User: The target is a bacterial PhoH-like protein. Where does this minibinder sit on it?

Target sequence: MTERTFTFPRYEMAAPILGMQERNLKIIVEELPCQVVSRGDTLQLKGDDEIVNQFWRVLEELVFLYKESSAITEQQIRMAVRMVKSGKADLLHTMFEDTINVTMKGRMITPKTEGQKVYVDSIRRNTITFGIGPAGTGKTFLAVALAAFYLKNRDVERIILTRPAVEAGEKLGYLPGDLKEKVDPYLRPLYDALNDMFGLEQVDRFMLRGIIEVAPLAYMRGRTLENAFIILDEAQNTTPEQMKMFLTRLGNNSKMVINGDRTQIDLPGRMVSGLIEAENVLTGLAGISMVHFTDADVVRHDLVSKIIRAYERYEVKRTGRDLNKPLSKQKNDKTDKQAKADKTVKNDSTDVIAKEFDTPVQKTDTTQEEGR

Starting binder: MSKEDLLLKFYQELKEQGEYDTTILRAAAHVVYNNDKEYAEHVAKNMNEEDLEEFLELIKEFREKLEESQ

A model of the two together, with the target as the first chain:
Amino acid sequence: MTERTFTFPRYEMAAPILGMQERNLKIIVEELPCQVVSRGDTLQLKGDDEIVNQFWRVLEELVFLYKESSAITEQQIRMAVRMVKSGKADLLHTMFEDTINVTMKGRMITPKTEGQKVYVDSIRRNTITFGIGPAGTGKTFLAVALAAFYLKNRDVERIILTRPAVEAGEKLGYLPGDLKEKVDPYLRPLYDALNDMFGLEQVDRFMLRGIIEVAPLAYMRGRTLENAFIILDEAQNTTPEQMKMFLTRLGNNSKMVINGDRTQIDLPGRMVSGLIEAENVLTGLAGISMVHFTDADVVRHDLVSKIIRAYERYEVKRTGRDLNKPLSKQKNDKTDKQAKADKTVKNDSTDVIAKEFDTPVQKTDTTQEEGR
Amino acid sequence: MSKEDLLLKFYQELKEQGEYDTTILRAAAHVVYNNDKEYAEHVAKNMNEEDLEEFLELIKEFREKLEESQ
Repeated sequence: MTERTFTFPRYEMAAPILGMQERNLKIIVEELPCQVVSRGDTLQLKGDDEIVNQFWRVLEELVFLYKESSAITEQQIRMAVRMVKSGKADLLHTMFEDTINVTMKGRMITPKTEGQKVYVDSIRRNTITFGIGPAGTGKTFLAVALAAFYLKNRDVERIILTRPAVEAGEKLGYLPGDLKEKVDPYLRPLYDALNDMFGLEQVDRFMLRGIIEVAPLAYMRGRTLENAFIILDEAQNTTPEQMKMFLTRLGNNSKMVINGDRTQIDLPGRMVSGLIEAENVLTGLAGISMVHFTDADVVRHDLVSKIIRAYERYEVKRTGRDLNKPLSKQKNDKTDKQAKADKTVKNDSTDVIAKEFDTPVQKTDTTQEEGR
Repeated sequence: MSKEDLLLKFYQELKEQGEYDTTILRAAAHVVYNNDKEYAEHVAKNMNEEDLEEFLELIKEFREKLEESQ
């Protein structure tokens, strides 16, 4: 049995950190049960030695988080408690201080889960990083945020974002409310993340200049990608040949991030995903990191999290057992897609391009005629 | 108006019209802005006949737009 008194560094911190009607305090007590007496800027903690010490450490980390961001979410509190309970308090601290980048509107981008922190650090430390996990884990957004950071710091000269082509027989989607643009729907999240980091006009300028390239995977064939931050999204939808082709495009002073979701494979029946094969072949190689996200890394609105927990508590009450299942449950039984979509006519395209560069139509340098 | 500003304005106009594939449009604009034969050859090798026709058309249109401004 241990008794400790925690005093907030400044009086005005207590209310924001403890939450309205001490809501945040109640969340901590739910997971770390001990006797708590709150008096202004102090908390008296009494209980089991380990629980009191863990509670103390959570409070220290929340004070640090409040100083950094002035806002604390319920998800952050629950994560902090889980990480302290599992002996990962030092990692939690580094997450709270890790500003990856800042959006155009001034929003600070920080890792919001343990898996996100591991992912970001893996990208920093390795030449090639695989980010494997479900939707909602922030893989695409974090990769683009890092790419933008590296570009702004001139650590790379360009950003290249790519994905496998849409399967044959599938129609390309258009933007809602804007029927004037043809946009590959799988490229939309990449484009949206870029706009958050740079703004619409700057993204267009970078694309015009070739500093940012957003293109289908096929456009990478035959190239060496140097001085670049390279992102392959939807990698579960590559063939083994496509994945090997992509990985061998790696040039000097470059990083690759390969993101995918094993539950979203959209390839013909017996075809092995290039993502799955690459994981089997490349795990353990120096300079290559495999990062796996779990449902715990899905970032949700606080209300959605409350809804999920409410249904879980109801199920435990009804059945008498704890349903320790992943929160995501998807049906991915569609398997009738073709693997090949395009044919390439060799040699003719090279000759046509050569003509466009080698024999320009020249105007006289005298009086300019009426141009249309 | 600079070469960049002119090409950007024309690119945005074509993008808003929605007549062309946005990926091919960006590639053509890149080729013309940088006069990048190597890039053009790389992407063209991986285009089907339909996409290649659109790519070459757009390269010509961007080049004509530049010439009109001189």

Advisor: It lies across target residues K180 to R223, where exposed L208 and Y219 sit among charged side chains, and also touches I353 and F357 near the C-terminus. All structures and outcomes here come from computation, not measurement.

User: Do Y33I and F55V undermine what the starting binder does well?

Advisor: Yes, predicted binding falls sharply. Binder Y33 rests against target L208 and R209, and F55 against I353. With both aromatic rings replaced by smaller, branched side chains, no reliable pose emerges. Lost packing is a plausible cause, though either substitution could be responsible.

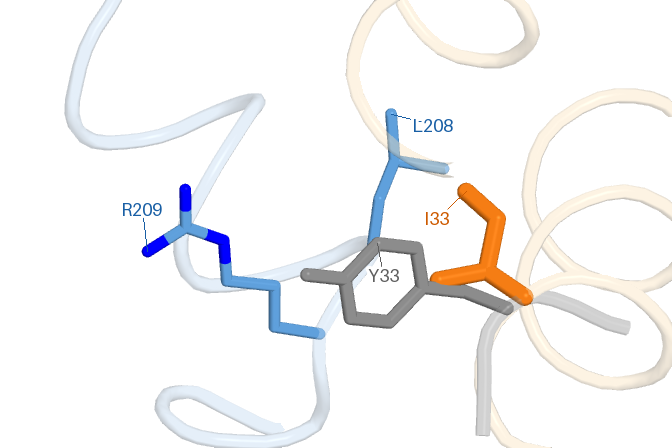
Y33I beside target L208 and R209, with the old side chain gray, the new orange and target residues blue. The close-ups each come from a single predicted structure, whose polar contacts are dashed; the discussion ignores those that don't recur across predictions.

User: Could N48S and E67R boost binding?

Advisor: No, predicted binding stays about level. Neither loop position 48 nor position 67 in the binder's fourth helix holds a steady target contact before or after, which may explain why even a charge reversal matters little.

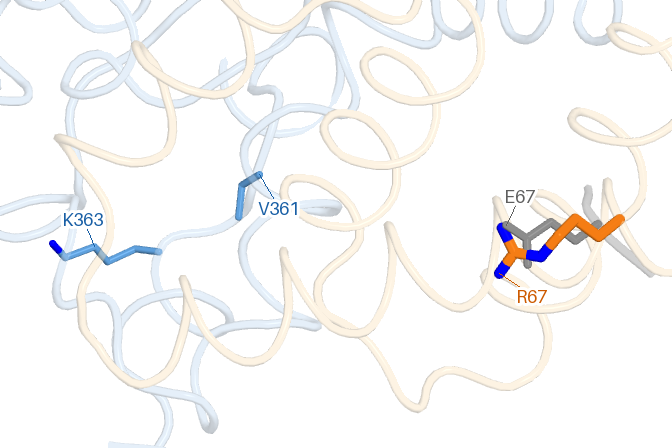
E67R with target V361 and K363.

User: True or false: L8V with L52V makes a weaker binder.

Advisor: True, it is predicted to be weaker. L8, in the first helix, lies against target D204 and R205, whereas the shorter valine reaches only R205. Position 52 loses a glancing touch on target S349. Despite some gains elsewhere, contacts with target K180, E181 and G210 disappear, so the cost may be distributed.

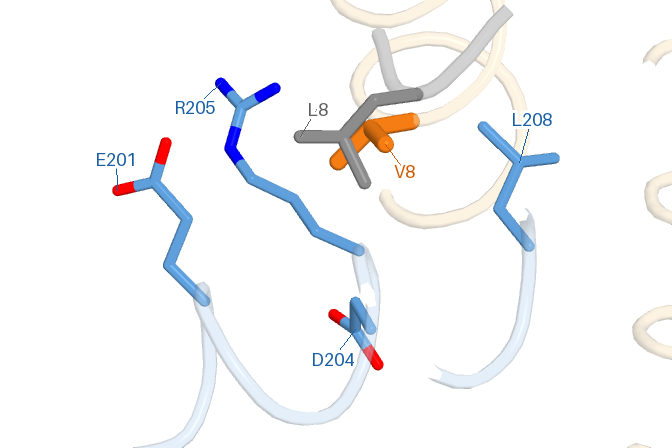
L8V with target E201, D204, R205 and L208.

User: What would you expect from Y39S and E67D?

Advisor: Much weaker predicted binding, with no dependable pose. Y39, in the third helix, lies against target E213 and R223, a span serine probably cannot cover. Since position 67 has no steady contact and tolerates arginine, Y39S is the likelier cause, though it is not tested alone.

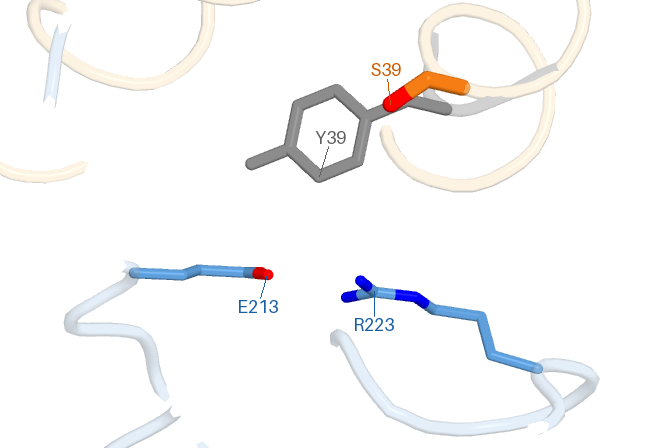
Y39S, overlaid on the earlier pose, with target E213 and R223.

User: With Y11E and A40H, is binding tightened or loosened?

Advisor: Tightened, according to the prediction. Position 11 gives up packing on target D204, and position 40 on I353 and F357; neither new side chain finds a steady partner. The pose shifts, however: binder Q12 and K15 release D204, E4 and L8 settle against L208, and E4 forms a salt bridge with R209. The benefit may come from this reseating. This candidate becomes the parent sequence.

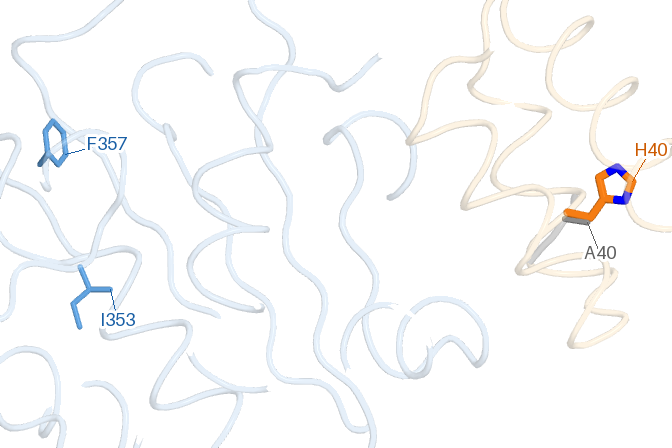
A40H with target I353 and F357.

User: Do Y20W and M47A undermine that parent?

Advisor: Yes, predicted binding drops steeply, and the candidate has no trustworthy pose. Both positions are in binder loops: Y20 grazes target K182, while M47 lies against Y219. Alanine may leave that ring uncovered, or tryptophan may be too bulky.

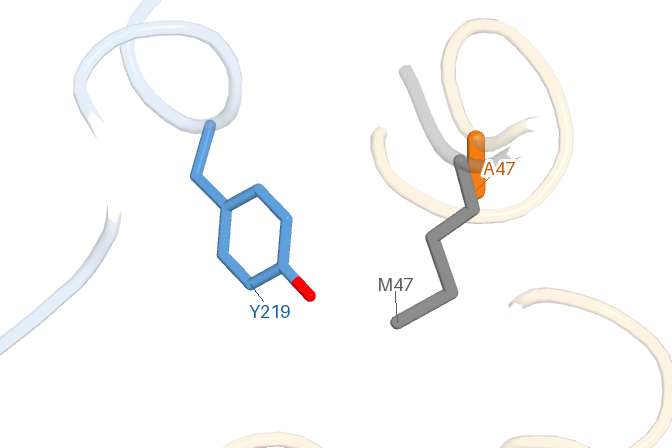
M47A, overlaid on the earlier pose, with target Y219.

User: Could E4H and R26E strengthen binding?

Advisor: No, predicted binding is far weaker. Binder E4 forms salt bridges with target R205 and R209, and R26, in the second helix, packs against M207. The candidate has no reliable pose. Removing the acid between two arginines is a plausible cause, but the charge reversal at 26 could contribute too.

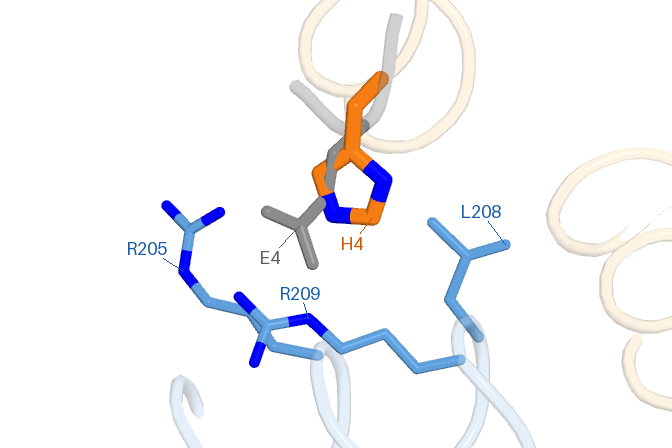
E4H, overlaid on the earlier pose, with target R205, L208 and R209.

User: True or false: T22L with H30R weakens binding.

Advisor: False, predicted binding is stronger. Both lie in the second helix. L22 loses threonine's side-chain hydrogen bond to target K182, but keeps the backbone one and extends its packing from V183 to Y191. Where H30 only brushes the target, R30 lies against G210 and forms a salt bridge with E213, despite the like charges of R158 and R223 nearby. Either gain could explain the result. This becomes the parent sequence.

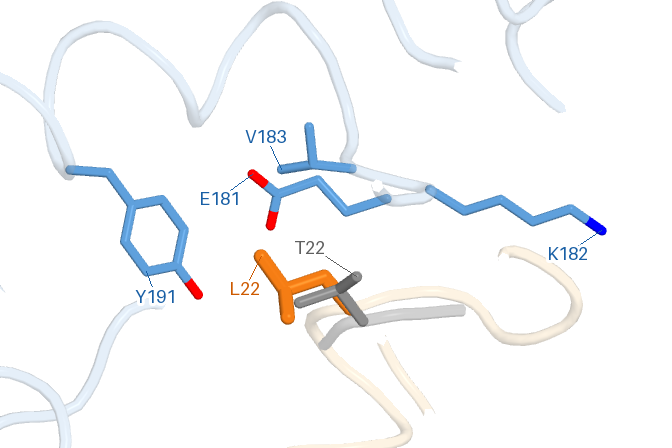
T22L with target E181, K182, V183 and Y191.

User: What should E11Y and T23V do to binding?

Advisor: They are predicted to weaken it. V23 adds target P216 to threonine's contact with Y219, and the restored Y11 again meets D204, as does binder Q12. But binder E4 and L8 leave L208, and L22 loses its backbone hydrogen bond to K182. Tyrosine may draw the first helix back toward its earlier seating.

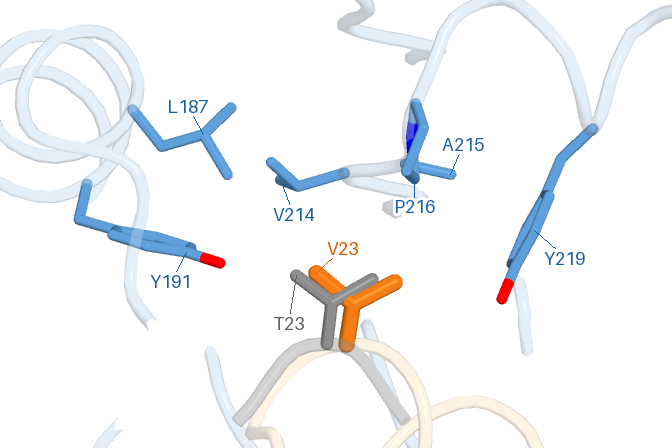
T23V with target L187, Y191, V214, A215, P216 and Y219.

User: With Q12R and T23V, is binding tightened or loosened?

Advisor: Seemingly neither, in the prediction. V23 adds target A215 and P216 to its Y219 contact, R12 grazes D204 where glutamine has no steady partner, and binder K15 pairs with E181. These additions bring no clear benefit, so the parent stays. Valine appears tolerable, pointing to E11Y as the previous candidate's liability.

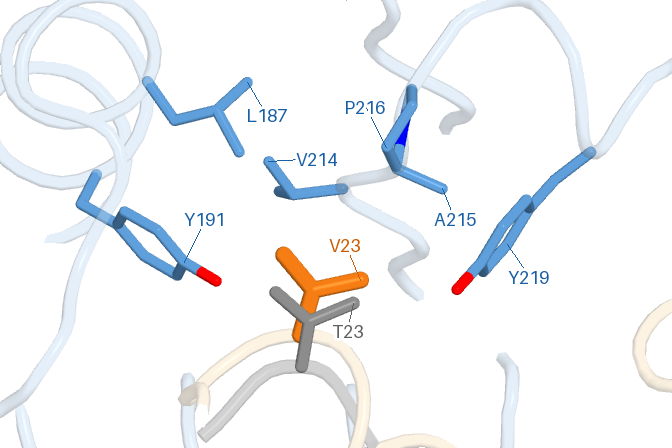
T23V with target L187, Y191, V214, A215, P216 and Y219.

User: Do T23V and A27H undermine the parent?

Advisor: Yes, severely, by prediction. The pose shifts, position 23 loses target Y219, and binder N46 loses its hydrogen bond to A218. Position 27 has no steady contact as alanine or histidine. Since valine is tolerated alongside Q12R, the bulkier histidine may be what displaces the second helix.

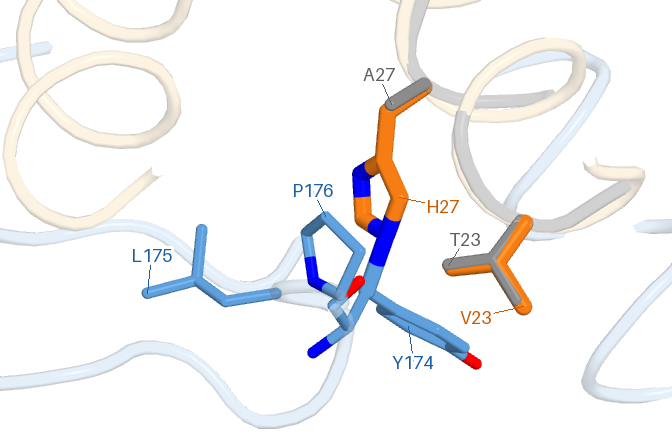
T23V and A27H, with the old binder overlaid on the new pose, beside target Y174, L175 and P176.

User: Could E19Y and N46Q boost binding?

Advisor: No, they are predicted to reduce it greatly. Loop position 19 loses its backbone hydrogen bond to target K182. The longer Q46 trades asparagine's hydrogen bond and packing at A218 for contact with Y219, while the pose shifts and binder M47 leaves that ring. Losing two anchors could explain the drop.

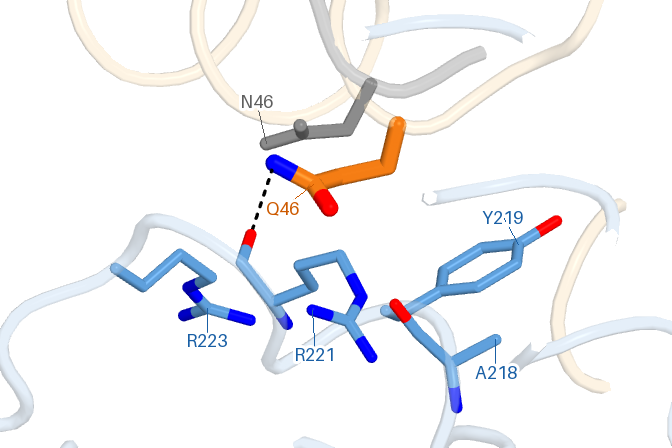
N46Q with target A218, Y219, R221 and R223.

User: True or false: E11Y with A27H makes a weaker binder.

Advisor: True, far weaker in the prediction. Y11 gains target D204 and H27 gains Y219, where the parent's residues have no steady contacts. Yet the pose shifts, and the L208 packing of E4 and L8 and the K182 hydrogen bond of L22 disappear again. Both candidates with H27 shift and fare poorly, suggesting little room there.

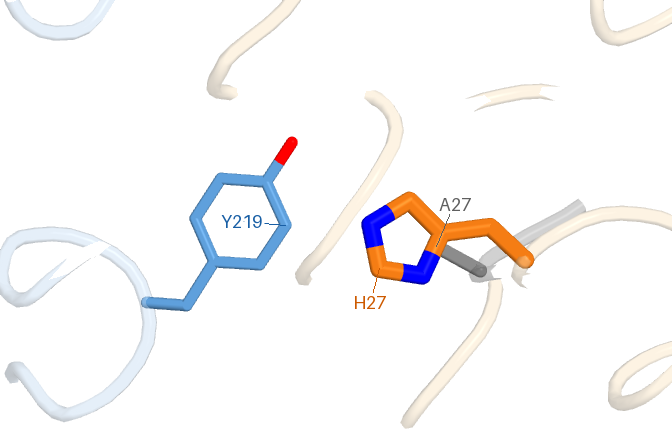
A27H with target Y219.

User: Which design is best overall?

Advisor: The one carrying Y11E, A40H, T22L and H30R, whose predicted binding is far better than the start's, with a confidently modelled interface.

Final binder: MSKEDLLLKFEQELKEQGEYDLTILRAAARVVYNNDKEYHEHVAKNMNEEDLEEFLELIKEFREKLEESQ

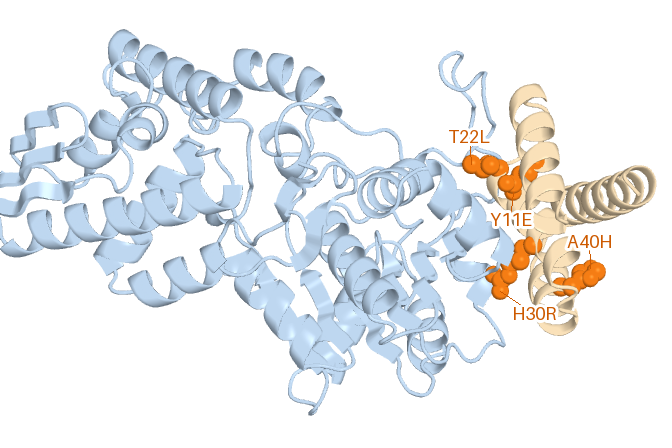
The final complex, with the target pale blue, the binder pale orange and changed side chains as orange spheres.

User: What does this target want from a binder?

Advisor: The predictions favor acidic binder residues at 4 and 5 facing target R205, with E4 also reaching R209, and L7, L8 and Y33 covering L208. In the second helix, they favor leucine at 22 against target V183 and Y191, and arginines at 26 and 30 pairing with D204 and E213. Binder T23, V43 and M47 surround target Y219, while E19, L22, N34 and N46 supply hydrogen bonds.

With the caveat that substitutions come in pairs, the predictions disfavor tyrosine at 11, histidine at 27, lengthening N46, removing the charge at 4 or reversing it at 26, and shrinking L8, Y33, Y39 or M47. Added contacts appear unhelpful when they cost the packing on target L208 or the hydrogen bonds to K182 and A218.